Client: The target is a bacterial VRR-NUC domain-containing protein: MSLEKALEKRLTNEVKKMKGLALKFWCVSFTGFPDRVVLIPLGKIFFIEFKDTGKKLSKRQELVHKLLIKLGFQVWVIDTQELLTGFLNAAKG

The starting nanobody, numbered sequentially, is: QVQLQESGGGLVQPGGSLRLSCAASGFTVRTYTMGWFRQAPGKEREFVAASFALAGITNYADSVKGRFTISTDNAKNTVYLQMNSLNSGDTAVYYCAASRAFRRDLSEDFLYAYWGQGTQVTVSS

Structure prediction before any mutation:
């Protein structure tokens, strides 16, 4: 199982325990958007980009991440189980 | 409104120590990525240290690793930079910064949306 696939499975399971949704996401007219959106009760939204170890964001992805950060959204790049644990802790509260 | 205020800068001899503080208001430091940058006269701003405590992530520039420590006091909503074994190359204005980006490498300044006004650190004999 690839690292990205394992991280995605764990994310989905843990977010479900929080009564949330972890959705694979893409925009028809806007390339480079983060590939996961996590929705948690009380209106919490998190953007997640999964990467295999050693893979970099494309230039387009970096620009989109910068835009989302400027708009005030949380944008996570998760490439380890440790960082996913950090996200799950942050999402709980 | 978000505000960051650095303090603790000053004049120090080579080999000495200083602790910089960054008091935050308008958000909780525990839930943000917090960083320190510095800028010497005539040079570009450079990364010093960053942390996101909930993920256990810390980054240090190679030039300060082992000498500087970033930490937080959540009760005071304050981030610190402990600077030990200071040398003339550490002379700069030090800036505190905050970000909603959460990733392993926190060293890029474009990640940080909020910036303090800076505090001067001068290392001279």
């Amino acid at each position: 199982m690839s690292l990205e696939k394992a991280l995605e499975k764990r994310l989905t399971n843990e977010v479900k325990k929080m009564k949330g949704l972890a959705l694979k996401f893409w925009c028809v007219s806007f390339t480079g958007f983060p590939d996961r959106v996590v929705l948690i009760p009380l209106g919490k939204i998190f953007f997640i980009e999964f990467k295999d170890t050693g893979k970099k964001l494309s230039k387009r992805q970096e620009l989109v991440h910068k835009l989302l950060i400027k708009l005030g959204f949380q944008v996570w790049v998760i490439d380890t189980q440790e960082l996913l644990t950090g996200f799950l802790n942050a999402a709980k509260g | 409104q978000v505000q960051l205020q650095e303090s603790g800068g000053g004049l120090v001899q080579p080999g000495g120590s200083l602790r910089l503080s960054c008091a935050a208001s308008g958000f909780t430091v525990r839930t943000y990525t917090m960083g320190w940058f510095r800028q010497a006269p005539g040079k570009e701003r450079e990364f010093v240290a960053a942390s996101f405590a909930l993920a256990g992530i810390t980054n240090y520039a190679d030039s300060v690793k082992g000498r500087f420590t970033i930490s937080t006091d959540n009760a005071k909503n304050t981030v610190y930079l402990q600077m030990n074994s200071l040398n003339s190359g550490d002379t700069a204005v030090y800036y505190c910064a905050a970000s909603r980006a959460f990733r392993r490498d926190l060293s890029e300044d474009f990640l940080y949306a909020y910036w303090g006004q800076g505090t001067q650190v001068t290392v001279s004999s």

Consultant: The structures and the effects of each replacement are computer predictions, not measurements.

Client: What does S99→N/R103→L/F110→Y do to the nanobody? In CDR3, S99 grazes target I69 and F110 rests against target K66. R103 forms a salt bridge with target E62, hydrogen-bonds to H65 and touches V77.

Consultant: Computed binding falls sharply, and no reliable complex emerges. Leucine cannot make arginine's polar bonds, but any of the three replacements could be responsible.

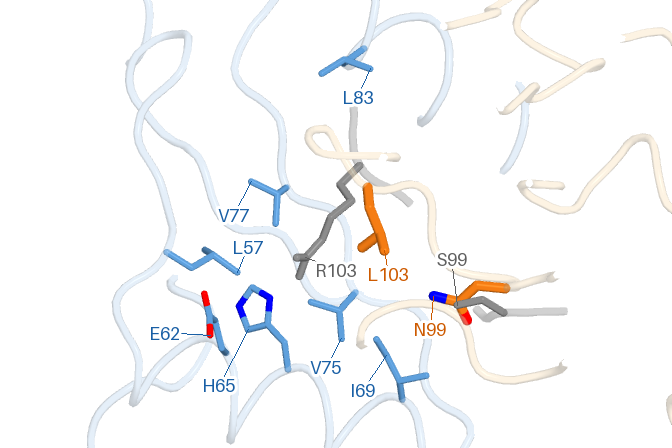
R103→L and S99→N near target E62, H65 and I69, with old side chains gray, new ones orange and target residues blue. In every panel, a dashed line is a polar contact in that particular model; the text counts only contacts that most of the models share.

Client: And R103→D/F110→V, at two of those positions?

Consultant: It is predicted to be very damaging, again leaving the placement uncertain. Aspartate might repel target E62, and valine offers K66 less surface.

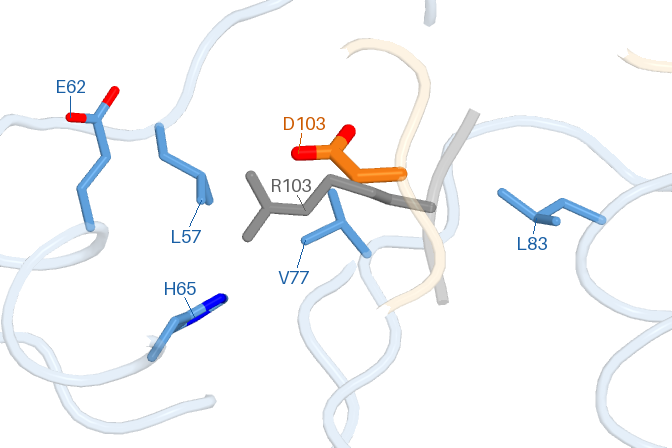
R103→D with target E62, H65 and V77.

Client: What about F102→L/R103→L? F102 lies against target Q74 and W76, its backbone hydrogen-bonding to V75 and V77.

Consultant: This design is predicted to bind far worse, with no dependable arrangement. Losing the ring and the neighboring charge together may be too much.

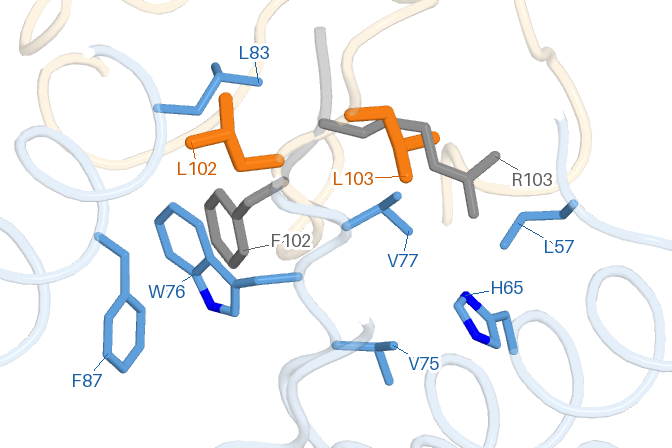
F102→L and R103→L near target H65, W76 and V77.

Client: A113 in CDR3 has no consistent target contact. What does A113→L do?

Consultant: Computed binding goes up, making this the best design so far. Leucine reaches target I69 and K70, probably burying nonpolar helix surface that alanine is too short to cover.

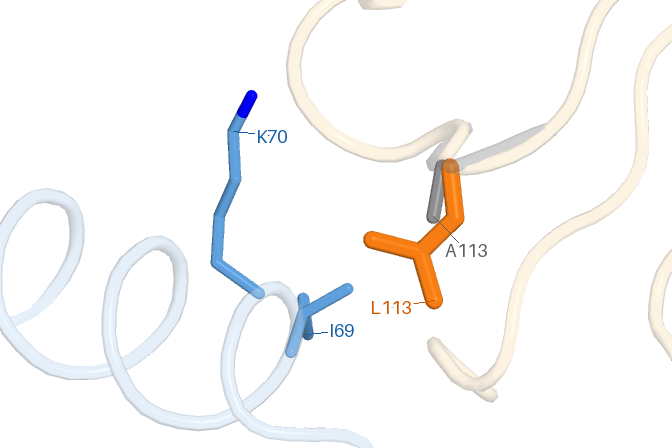
A113→L with target I69 and K70.

Client: And L54→M, where CDR2 meets target A90?

Consultant: It is predicted to be tolerated, without gain, so L54 stays. Methionine also touches A90, suggesting either nonpolar chain serves, though binder L113 loses target I69.

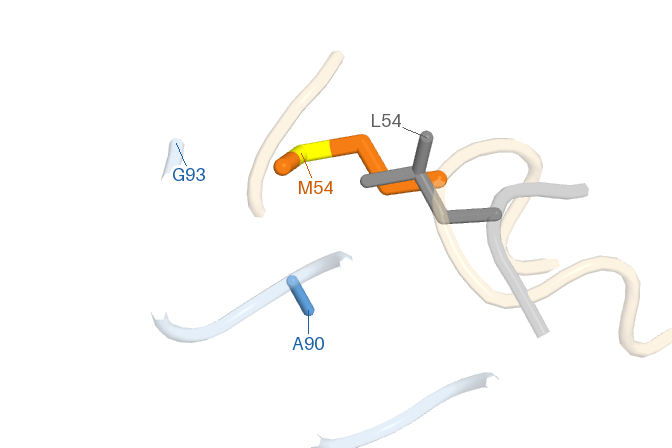
L54→M with target A90 and G93.

Client: What about R100→L/E108→Q in CDR3? R100 touches target Q74 and makes a backbone hydrogen bond with V75. E108 has no lasting contact.

Consultant: The pair is predicted to be highly advantageous and is carried forward. L100 keeps the old interactions and adds target I69, G72 and F73, although binder L54, A101 and L113 lose contacts. Leucine plausibly suits this nonpolar patch, but removing the charge at 108 may contribute, even though Q108 stays unengaged.

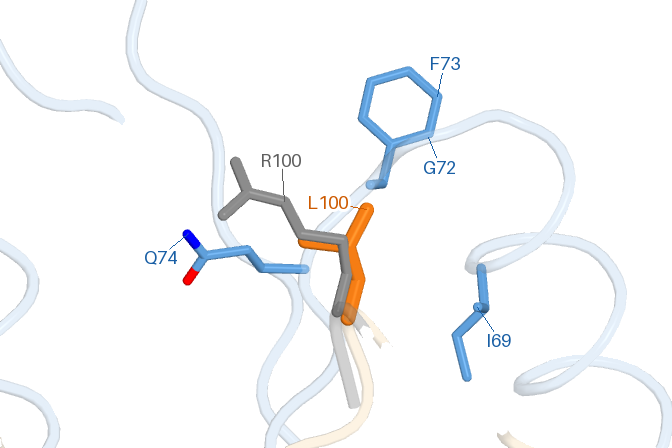
R100→L with target I69, G72, F73 and Q74.

Client: How does R30→Y/L100→R/L113→I compare? R30 in CDR1 skims target G93, L100 covers that patch, and L113 touches target K70.

Consultant: Computed binding drops steeply. Y30 finds no regular partner, I113 touches target I69 and K70, and R100 gives up I69, G72 and F73. That supports leucine at 100 without isolating it.

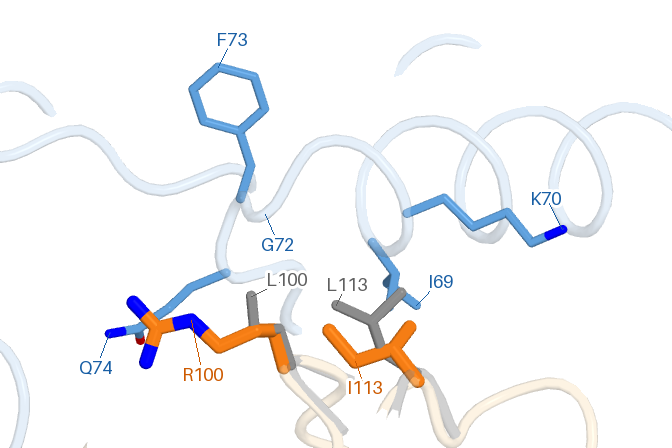
L100→R and L113→I near target I69, K70 and F73.

Client: And T31→N/F110→H? T31 in CDR1 brushes target Q74, and F110 now only grazes target E62 and K66.

Consultant: Predicted binding is about level, and neither is kept. Both make the same faint contacts, so little seems at stake.

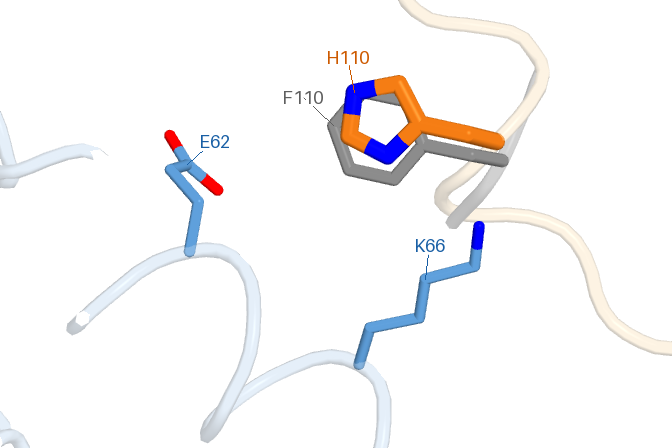
F110→H with target E62 and K66.

Client: What about R103→T alone, where arginine engages target E62, H65 and V77?

Consultant: It is predicted to bind much worse. Threonine retains only V77. A short, branched side chain probably cannot replace arginine's reach or its polar bonds.

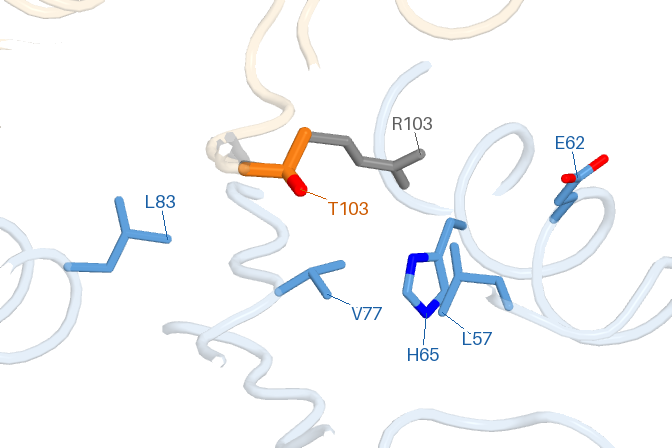
R103→T with target E62, H65 and V77.

Client: And A55→Q/L100→I/F110→M? A55 in CDR2 touches target W76 and G86. L100 spans target I69 and G72 to V75, while F110 skims E62 and K66.

Consultant: Computed binding goes down greatly. Q55 hydrogen-bonds to the target G86 backbone but leaves W76, and M110 leans on target K66. I100 keeps only G72 and F73, losing the V75 backbone bond. Branching beside the backbone may disturb strand pairing, though the blame could be shared.

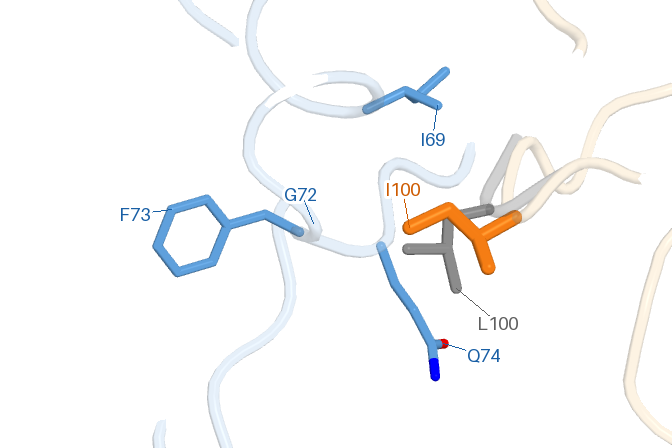
L100→I with target I69, G72, F73 and Q74.

Client: What does S99→M/R104→K do? S99 brushes target I69, and R104 in CDR3 forms a salt bridge with target D79.

Consultant: It is predicted to be severely damaging, with no trustworthy complex. Lysine preserves the charge, so crowding at 99 is a reasonable suspicion.

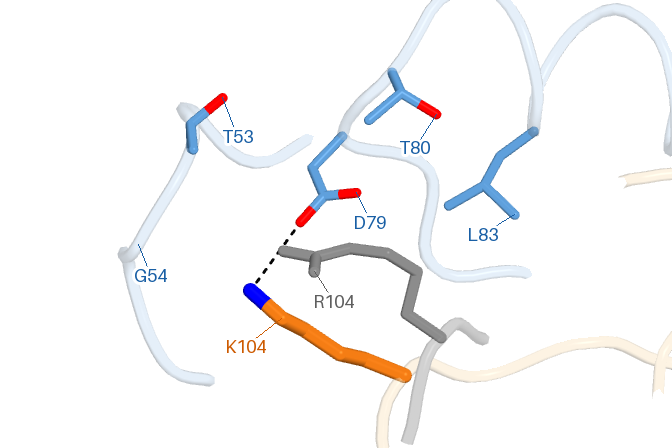
R104→K with target D79, T80 and L83.

Client: L111 in CDR3 lightly touches target I69. What about L111→E?

Consultant: Predicted binding becomes far worse. Glutamate makes no stable contact, and binder R103 trades its bridge to target E62 for a hydrogen bond to the V75 backbone. An acid probably fits poorly near nonpolar I69 and acidic E62.

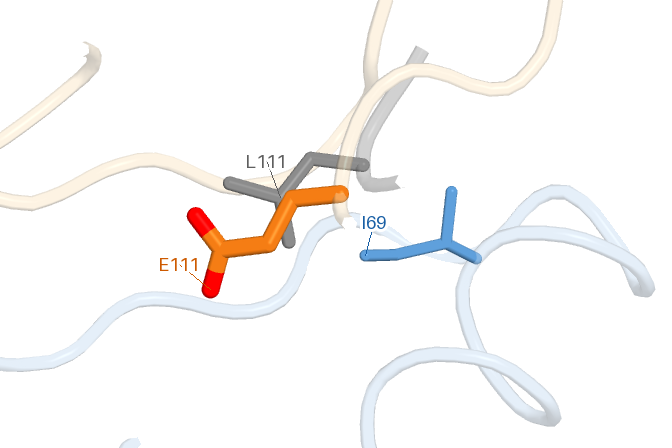
L111→E with target I69.

Client: And I57→V/A101→L/L111→F? I57 in CDR2 contacts target L83. A101 grazes target I69 and V75, and L111 grazes I69.

Consultant: This is predicted to bind better and becomes the best design so far. L101 settles against target I69 and V75, and F111 against E62, K66 and I69. V57 recedes from target L83, which binder F52 now touches. Fuller coverage around I69 is the likely benefit, though no replacement is tested alone.

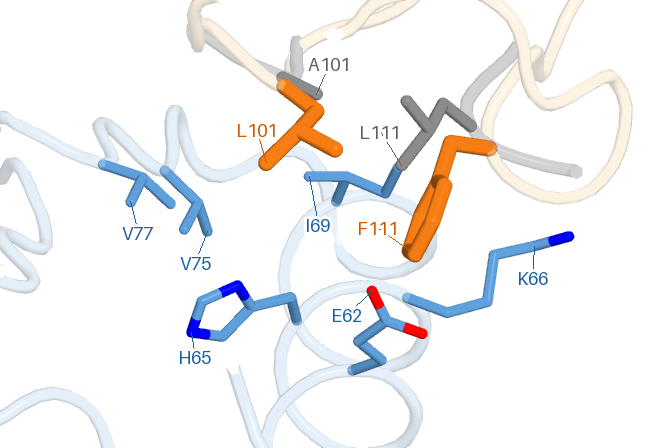
L111→F and A101→L near target E62, K66, I69 and V75.

Client: What about S99→W/F110→W/F111→M? S99 still skims target I69, F110 touches and hydrogen-bonds to target K66, and F111 covers E62, K66 and I69.

Consultant: Computed binding plunges, and the placement becomes unreliable. The tryptophans may crowd the loop. Every replacement of S99 has fared this way, though always alongside others.

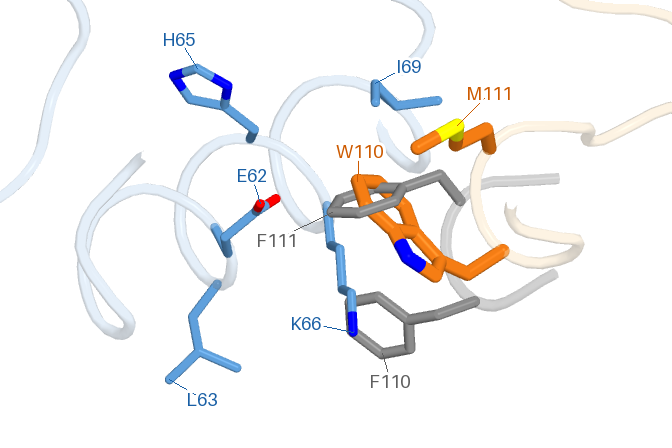
F110→W and F111→M near target E62, K66 and I69.

Client: And L101→F/F102→L/Q108→R? L101 touches target I69 and V75, F102 pairs with the V75–V77 strand, and Q108 brushes target E62.

Consultant: The combination is predicted to be damaging. R108 gains a salt bridge with target E62 and L102 keeps the old contacts, but F101 loses V75 and binder F111 loses K66. The new bridge apparently cannot offset a poorer fit.

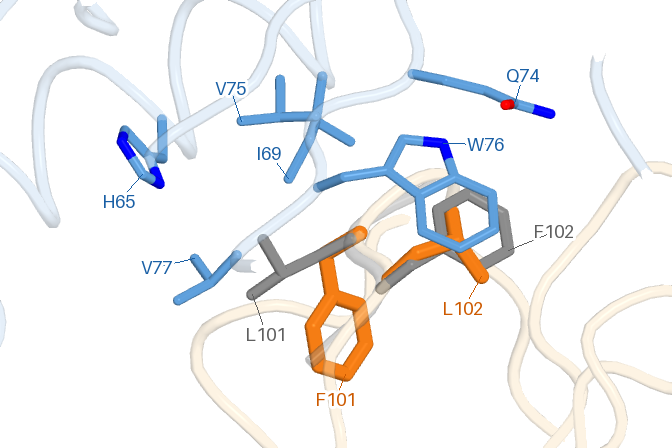
F102→L and L101→F near target I69, V75 and W76.

Client: What does T31→G do, given threonine's light contact with target Q74?

Consultant: It is predicted to be neutral, so T31 stays. Glycine still grazes Q74, suggesting the threonine side chain adds little.

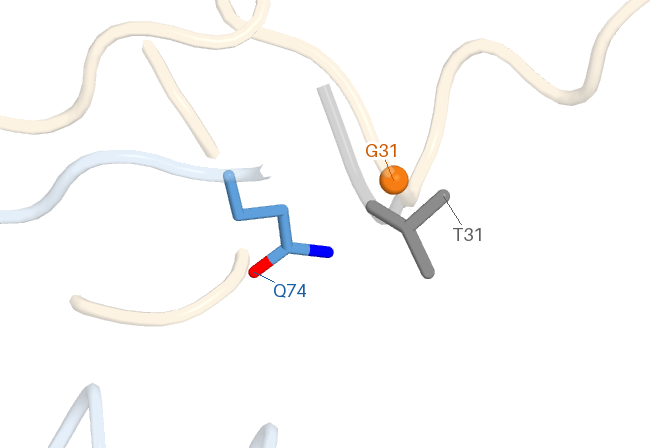
T31→G with target Q74.

Client: And R103→M/R104→K? R103 bridges to target E62 and touches V77, while R104 bridges to target D79 and touches L83.

Consultant: Computed binding is essentially unchanged, and the arginines stay. Both salt bridges disappear: M103 keeps V77, and K104 only skims D79 and L83. Methionine's long, unbranched chain may substitute where threonine could not, or the added nonpolar contacts may make the bridges dispensable.

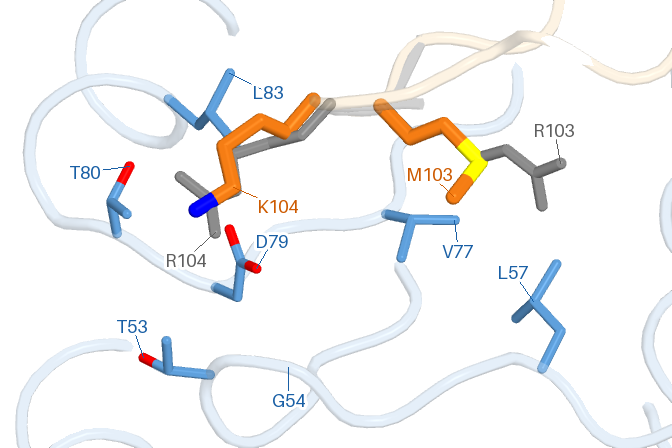
R104→K and R103→M near target V77, D79 and L83.

Client: What about T31→V/L100→F? T31 brushes target Q74, and L100 touches I69, G72, F73 and Q74.

Consultant: It is predicted to bind far worse. V31 loses Q74, while F100 loses only F73 and keeps its backbone bond to target V75. The ring may fit poorly, but these small contact changes do not explain so large a drop.

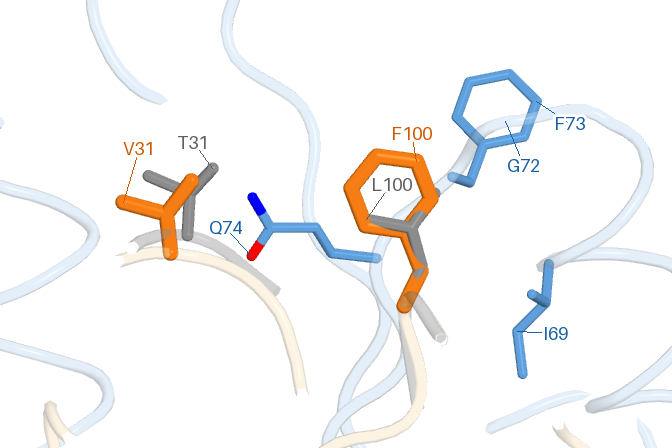
L100→F and T31→V near target I69, F73 and Q74.

Client: Which design is best overall?

Consultant: The one carrying I57→V/R100→L/A101→L/E108→Q/L111→F/A113→L, predicted to bind far better than the start, with a confidently modelled interface: QVQLQESGGGLVQPGGSLRLSCAASGFTVRTYTMGWFRQAPGKEREFVAASFALAGVTNYADSVKGRFTISTDNAKNTVYLQMNSLNSGDTAVYYCAASLLFRRDLSQDFFYLYWGQGTQVTVSS

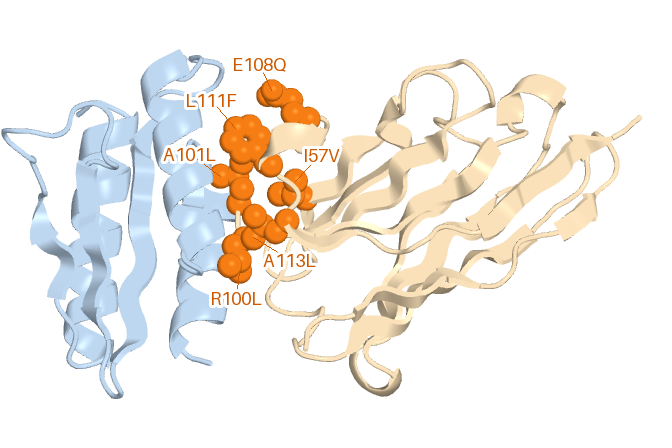
The final complex, target pale blue and binder pale orange, with changed side chains as orange spheres.

Client: What does this target want from a binder?

Consultant: The predictions favor a CDR3 whose backbone pairs with target V75 and V77 through positions 100 and 102, with nonpolar side chains surrounding target I69. That means leucine at 100, 101 and 113, phenylalanine at 111, and F102 against target W76. F110 adds contact with target K66, while binder F52 and L54 cover target W76, L83 and A90.

Arginines at 103 and 104 suit target E62 and D79, although methionine with lysine is tolerated in the best design. The predictions disfavor threonine at 103 and glutamate at 111. Less certainly, since these come with other replacements, they argue against enlarging S99, putting leucine or aspartate at 103, or exchanging L100 for arginine, isoleucine or phenylalanine.